The target is UPF0235 protein RAS1_40680, from Planctomycetota.

Target sequence: MTLDCLQLTESPAGVEFQIKVVPGASRDRVAGVLGTALKIAVSAPPEAGKANAAIIELLAARLAVRRKDVEIVSGHTQARKRIRVAGVSAVEVRQRLRQSDG

Starting antibody Fv, numbered sequentially along each chain: VH: QVQLVESGGGLVKPGGSLRLSCVSSGFTLSRYVMSWVRQAPGGGLEWVANIMPSENNIYYVDSVKGRFTSSRDNTKNSLFLQLNSLRAEDTGIYYCTRQTFRYFNWGQGTLVTVSS VL: DVVLTQSPLSLPVILGQPASISCRSSQSLQRSEDDTALNWFQQRPGQSPRRLIYKASDRDSGVPERFSGSGSGTDFTLEISRVEAEDVGIYYCMQDLKNLNTFGQGTKVEIK

Nothing here was measured in a lab: all structures and binding outcomes are computed predictions.

## Variant 1: heavy-chain 102

Q: True or false: compared with the starting design, heavy-chain R102D changes predicted binding very little.

A: False; predicted binding deteriorates sharply. This CDR-H3 arginine rests against target K68 and hydrogen-bonds to its backbone. Aspartate is much shorter and may be repelled by nearby target D69, though the variant cannot be placed reliably enough to tell.

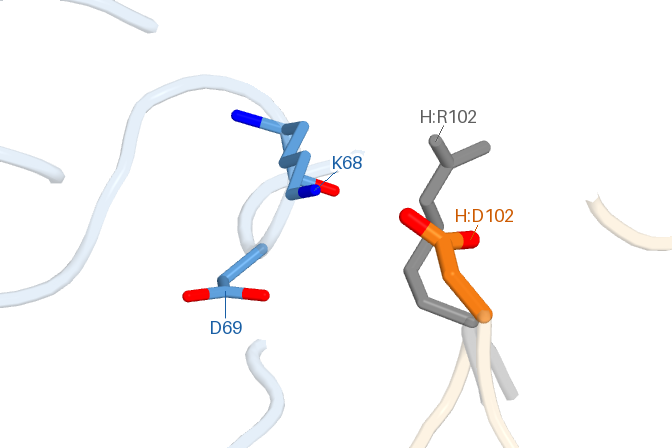
Heavy-chain R102D overlaid on the earlier pose near target K68 and D69, with the old side chain gray, the new one orange and target residues blue. Dashes in these pictures mark polar contacts in a single prediction; some don't hold up in repeat predictions, and the text doesn't count them.

## Variant 2: heavy-chain 101

Q: Does heavy-chain F101P strengthen the antibody's modelled hold on the target?

A: No, predicted binding gets far weaker. The CDR-H3 phenylalanine contacts target A13, D69, E71, R84 and A86, and its backbone hydrogen-bonds to that of A13. The new pose is uncertain, but proline lacks both the aromatic ring and a backbone NH, and either loss could matter.

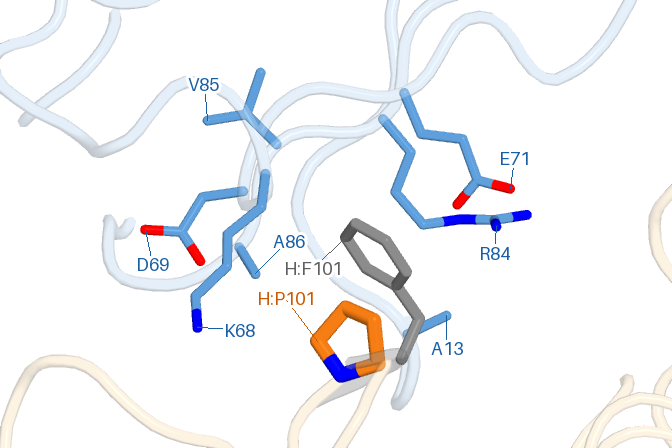
Heavy-chain F101P among target residues including A13, D69, E71, R84 and A86.

## Variant 3: heavy-chain 31 and 54

Q: Relative to the incumbent, still the starting design, is heavy-chain R31Y/S54Y predicted to bind more tightly or more loosely?

A: More loosely. R31 in CDR-H1 touches target G87 and sits near the like-charged target R96, while S54 in CDR-H2 hydrogen-bonds to target E10. Any relief from repulsion seems outweighed, but without a dependable pose, the tyrosines' roles remain unclear.

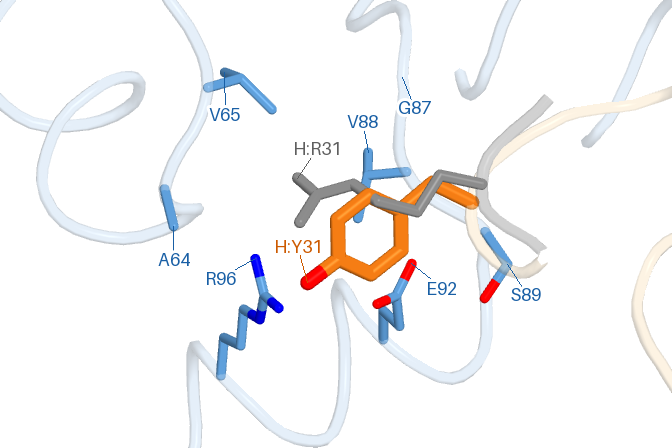
Heavy-chain R31Y overlaid on the earlier pose near target G87, E92 and R96.

## Variant 4: heavy-chain 103 and light-chain 96

Q: True or false: heavy-chain Y103P/light-chain D96T makes little difference to computed binding.

A: False; computed binding falls steeply. Proline removes the tyrosine's hydrogen bond to target D69, and threonine replaces a CDR-L3 aspartate lying against target P12. Proline could also distort CDR-H3, but the pose is unresolved and the two effects cannot be separated.

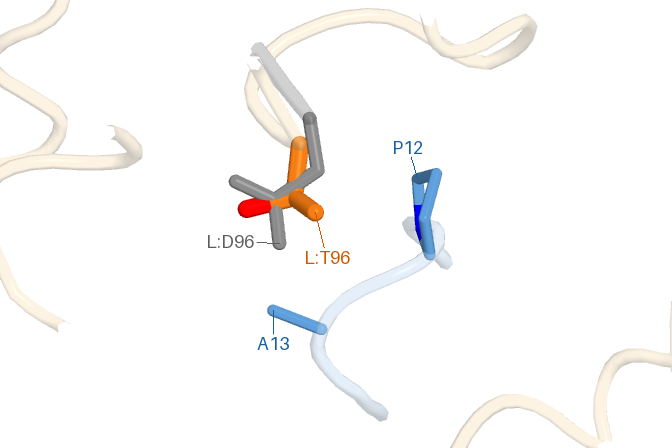
Light-chain D96T overlaid on the earlier pose beside target P12 and A13.

## Variant 5: heavy-chain 52 and 102

Q: Is heavy-chain M52F/R102L expected to strengthen binding?

A: Yes, and this variant becomes the incumbent. In CDR-H2, phenylalanine keeps methionine's contacts with target S11 and P12 and adds E10. Leucine stays against target K68 but gives up the hydrogen bond to its backbone. The flat ring may cover this strand and loop better, although neither substitution is tested alone.

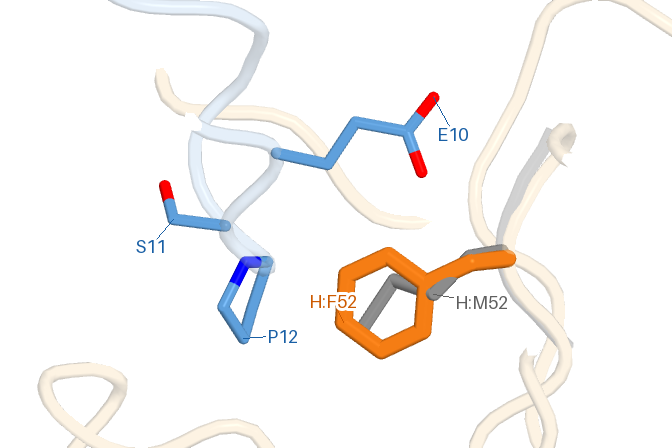
Heavy-chain M52F beside target E10, S11 and P12.

## Variant 6: light-chain 35

Q: Against the new incumbent, is light-chain D35S a tighter or a looser predicted binder?

A: Much looser. The CDR-L1 aspartate forms a salt bridge with target R84 and contacts V73, whereas serine only grazes these and target E71. The salt bridge apparently matters more than any repulsion between the aspartate and target E16.

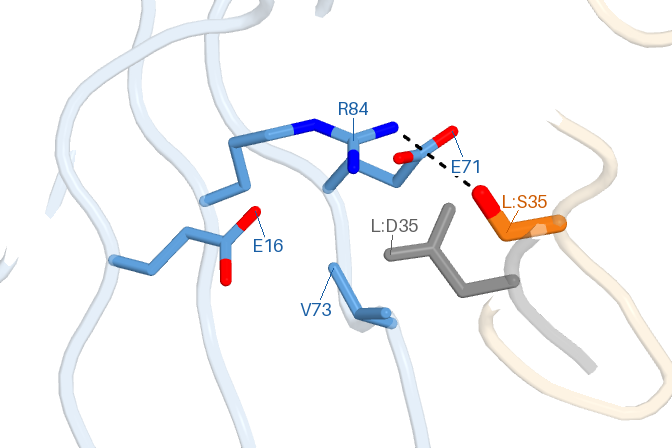
Light-chain D35S with target E16, E71, V73 and R84.

## Variant 7: heavy-chain 50

Q: True or false: heavy-chain N50I leaves predicted binding nearly unchanged.

A: False; predicted binding worsens greatly. This CDR-H2 asparagine only brushes target P12, and the isoleucine variant has no trustworthy pose. The contacts do not explain so large a loss.

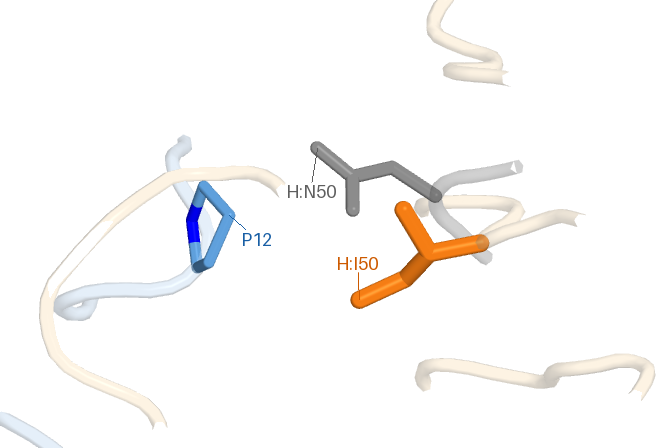
Heavy-chain N50I near target P12.

## Variant 8: light-chain 96

Q: Does light-chain D96M give the antibody a firmer modelled grip?

A: Yes, predicted binding strengthens, and the substitution joins the incumbent. Aspartate contacts target P12, while methionine reaches A13 too. A flexible hydrophobic side chain plausibly suits these nonpolar loop residues better than a charge does. Elsewhere, heavy-chain V33 gains contact with target P12, and light-chain D34 now touches and hydrogen-bonds to target H76.

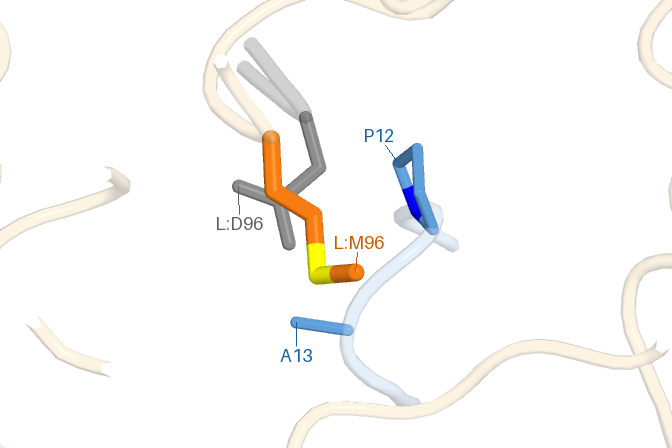
Light-chain D96M beside target P12 and A13.

## Variant 9: heavy-chain 54 and light-chain 34

Q: Is heavy-chain S54D/light-chain D34K expected to be a tighter or a looser binder than the incumbent?

A: Far looser. Both original residues make hydrogen bonds, the serine to target E10 and the aspartate to target H76. The new aspartate may repel E10, and lysine may be a poor partner for H76, but the variant's placement is too uncertain to confirm either idea.

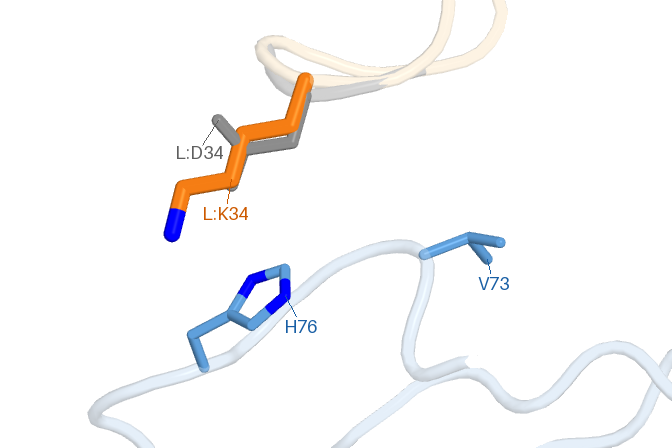
Light-chain D34K overlaid on the earlier pose near target V73 and H76.

## Variant 10: heavy-chain 103 and light-chain 96

Q: True or false: heavy-chain Y103G/light-chain M96N hardly alters modelled binding.

A: False; modelled binding declines. Glycine loses the hydrogen bonds that the incumbent's tyrosine makes to target R66 and D69, and the shorter, polar asparagine only skims target P12 and A13. Either loss could be responsible, and new CDR-H3 contacts with target V85 and D69 evidently do not compensate.

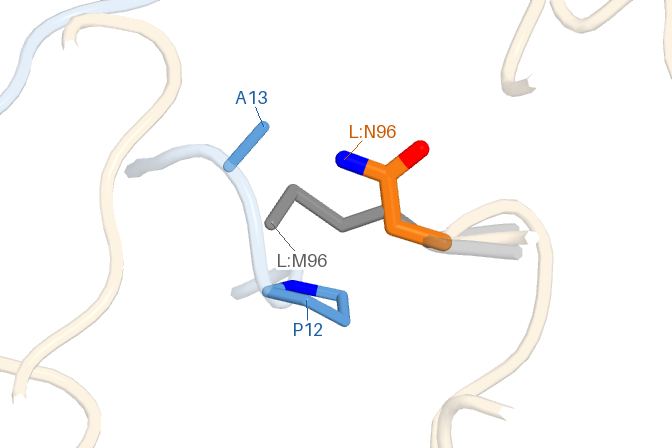
Light-chain M96N beside target P12 and A13.

## Variant 11: light-chain 34 and 96

Q: Does light-chain D34G/M96W strengthen predicted binding?

A: No, it weakens it greatly. Glycine lets go of target H76, while tryptophan still contacts target P12 and A13. The pose shifts, and the losses include hydrogen bonds from heavy-chain Y103 to target D69 and from light-chain S32 to target V73. Tryptophan may be too bulky, though the missing aspartate could also contribute.

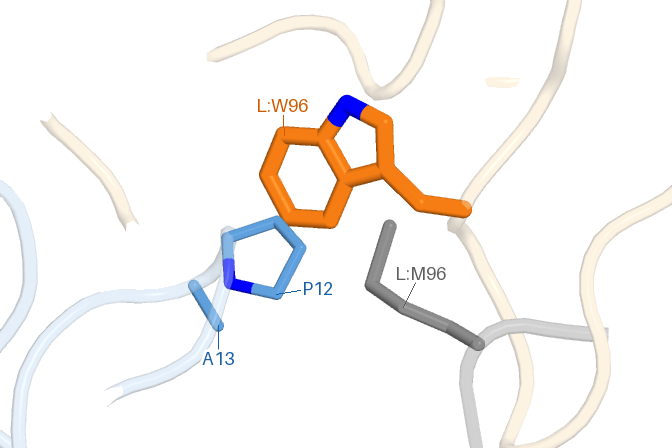
Light-chain M96W beside target P12 and A13.

## Variant 12: light-chain 32

Q: Relative to the incumbent, is light-chain S32G modelled as tighter or looser?

A: Neither; predicted affinity is about the same, and the incumbent keeps its serine. That CDR-L1 residue hydrogen-bonds to the backbone of target V73, whereas glycine makes only glancing contact with target V73 and S74. The bond seems to add little overall.

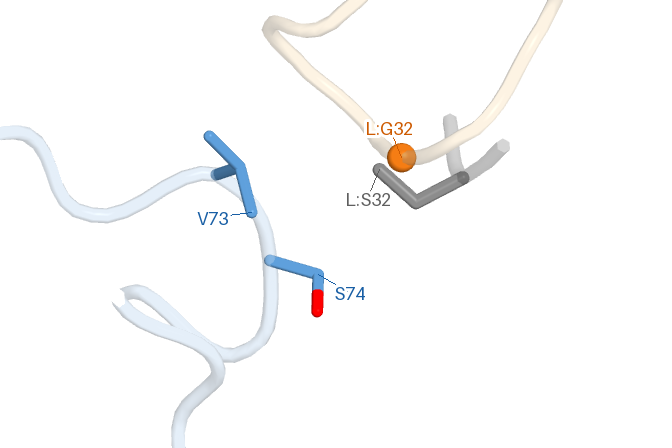
Light-chain S32G near target V73 and S74.

## Variant 13: heavy-chain 54

Q: True or false: heavy-chain S54R has almost no effect on expected binding.

A: False; expected binding deteriorates. Serine hydrogen-bonds to target E10 through both backbone and side chain, while arginine scarcely meets it despite the complementary charge. Close hydrogen-bond geometry appears to count for more here than charge.

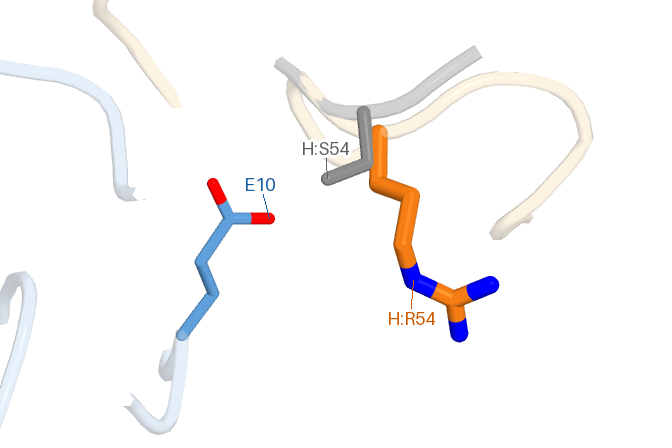
Heavy-chain S54R near target E10.

## Variant 14: heavy-chain 52 and 103

Q: Does heavy-chain F52N/Y103E improve the computed hold on the target?

A: No, computed binding is much weaker. Asparagine trades the ring's contacts with target E10, S11 and P12 for a hydrogen bond to E10, and heavy-chain S54 loses one to that residue. Glutamate drops tyrosine's bonds to target R66 and D69 and may repel the latter. Both substitutions could contribute.

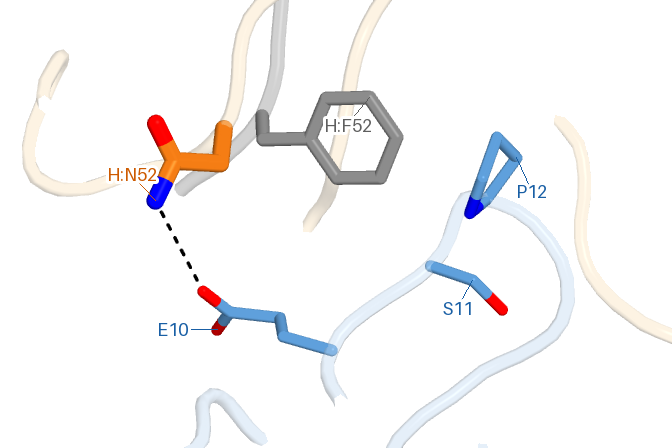
Heavy-chain F52N beside target E10, S11 and P12.

## Variant 15: heavy-chain 103 and light-chain 35

Q: Is heavy-chain Y103F/light-chain D35E a tighter or a looser predicted binder than the incumbent?

A: Far looser. Phenylalanine lacks the hydroxyl for hydrogen bonding to target R66 and D69. The longer glutamate keeps the salt bridge with target R84, but loses contact with target V73 and approaches the like-charged target E71. At least one of these sites seems to need a very exact fit.

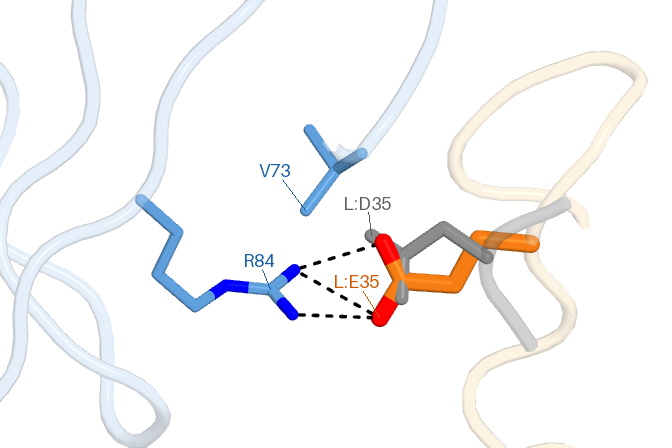
Light-chain D35E with target V73 and R84.

## What this target wants

The best design carries heavy-chain M52F/R102L and light-chain D96M. It is predicted to bind far better than the starting design, with a confidently modelled interface.

Final sequence: VH: QVQLVESGGGLVKPGGSLRLSCVSSGFTLSRYVMSWVRQAPGGGLEWVANIFPSENNIYYVDSVKGRFTSSRDNTKNSLFLQLNSLRAEDTGIYYCTRQTFLYFNWGQGTLVTVSS VL: DVVLTQSPLSLPVILGQPASISCRSSQSLQRSEDDTALNWFQQRPGQSPRRLIYKASDRDSGVPERFSGSGSGTDFTLEISRVEAEDVGIYYCMQMLKNLNTFGQGTKVEIK

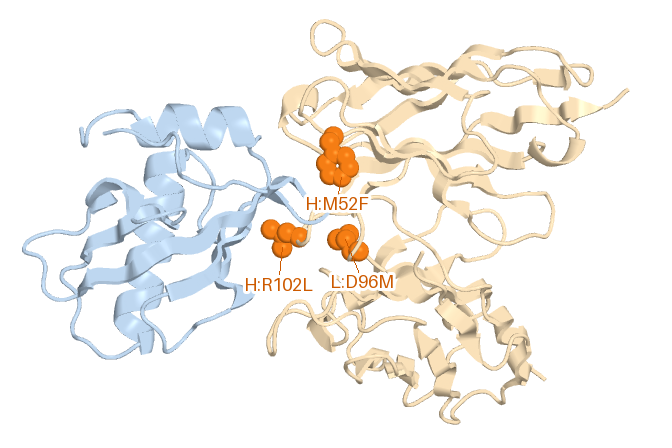
The final complex, with the target pale blue, the antibody pale orange and the side chains that differ from the start as orange spheres.

The predictions favor hydrophobic cover around target P12 and A13: methionine at light-chain 96, phenylalanine at heavy-chain 101 and probably phenylalanine at heavy-chain 52. Around that patch, they favor well-placed polar partners: light-chain D35 for target R84, and the small heavy-chain S54 for target E10. Heavy-chain Y103 for target R66 and D69, and light-chain D34 for target H76, also look worth keeping, although they are only changed in pairs. So does heavy-chain R31, which forms a salt bridge with target E92 in the final model.

Light-chain 32 tolerates glycine, and heavy-chain 102 accepts leucine, at least alongside heavy-chain M52F. On the heavy chain, the predictions argue against aspartate at 102, proline in the contacting part of CDR-H3, large residues at 54 and isoleucine at 50. On the light chain, they argue against giving up the aspartate that pairs with target R84.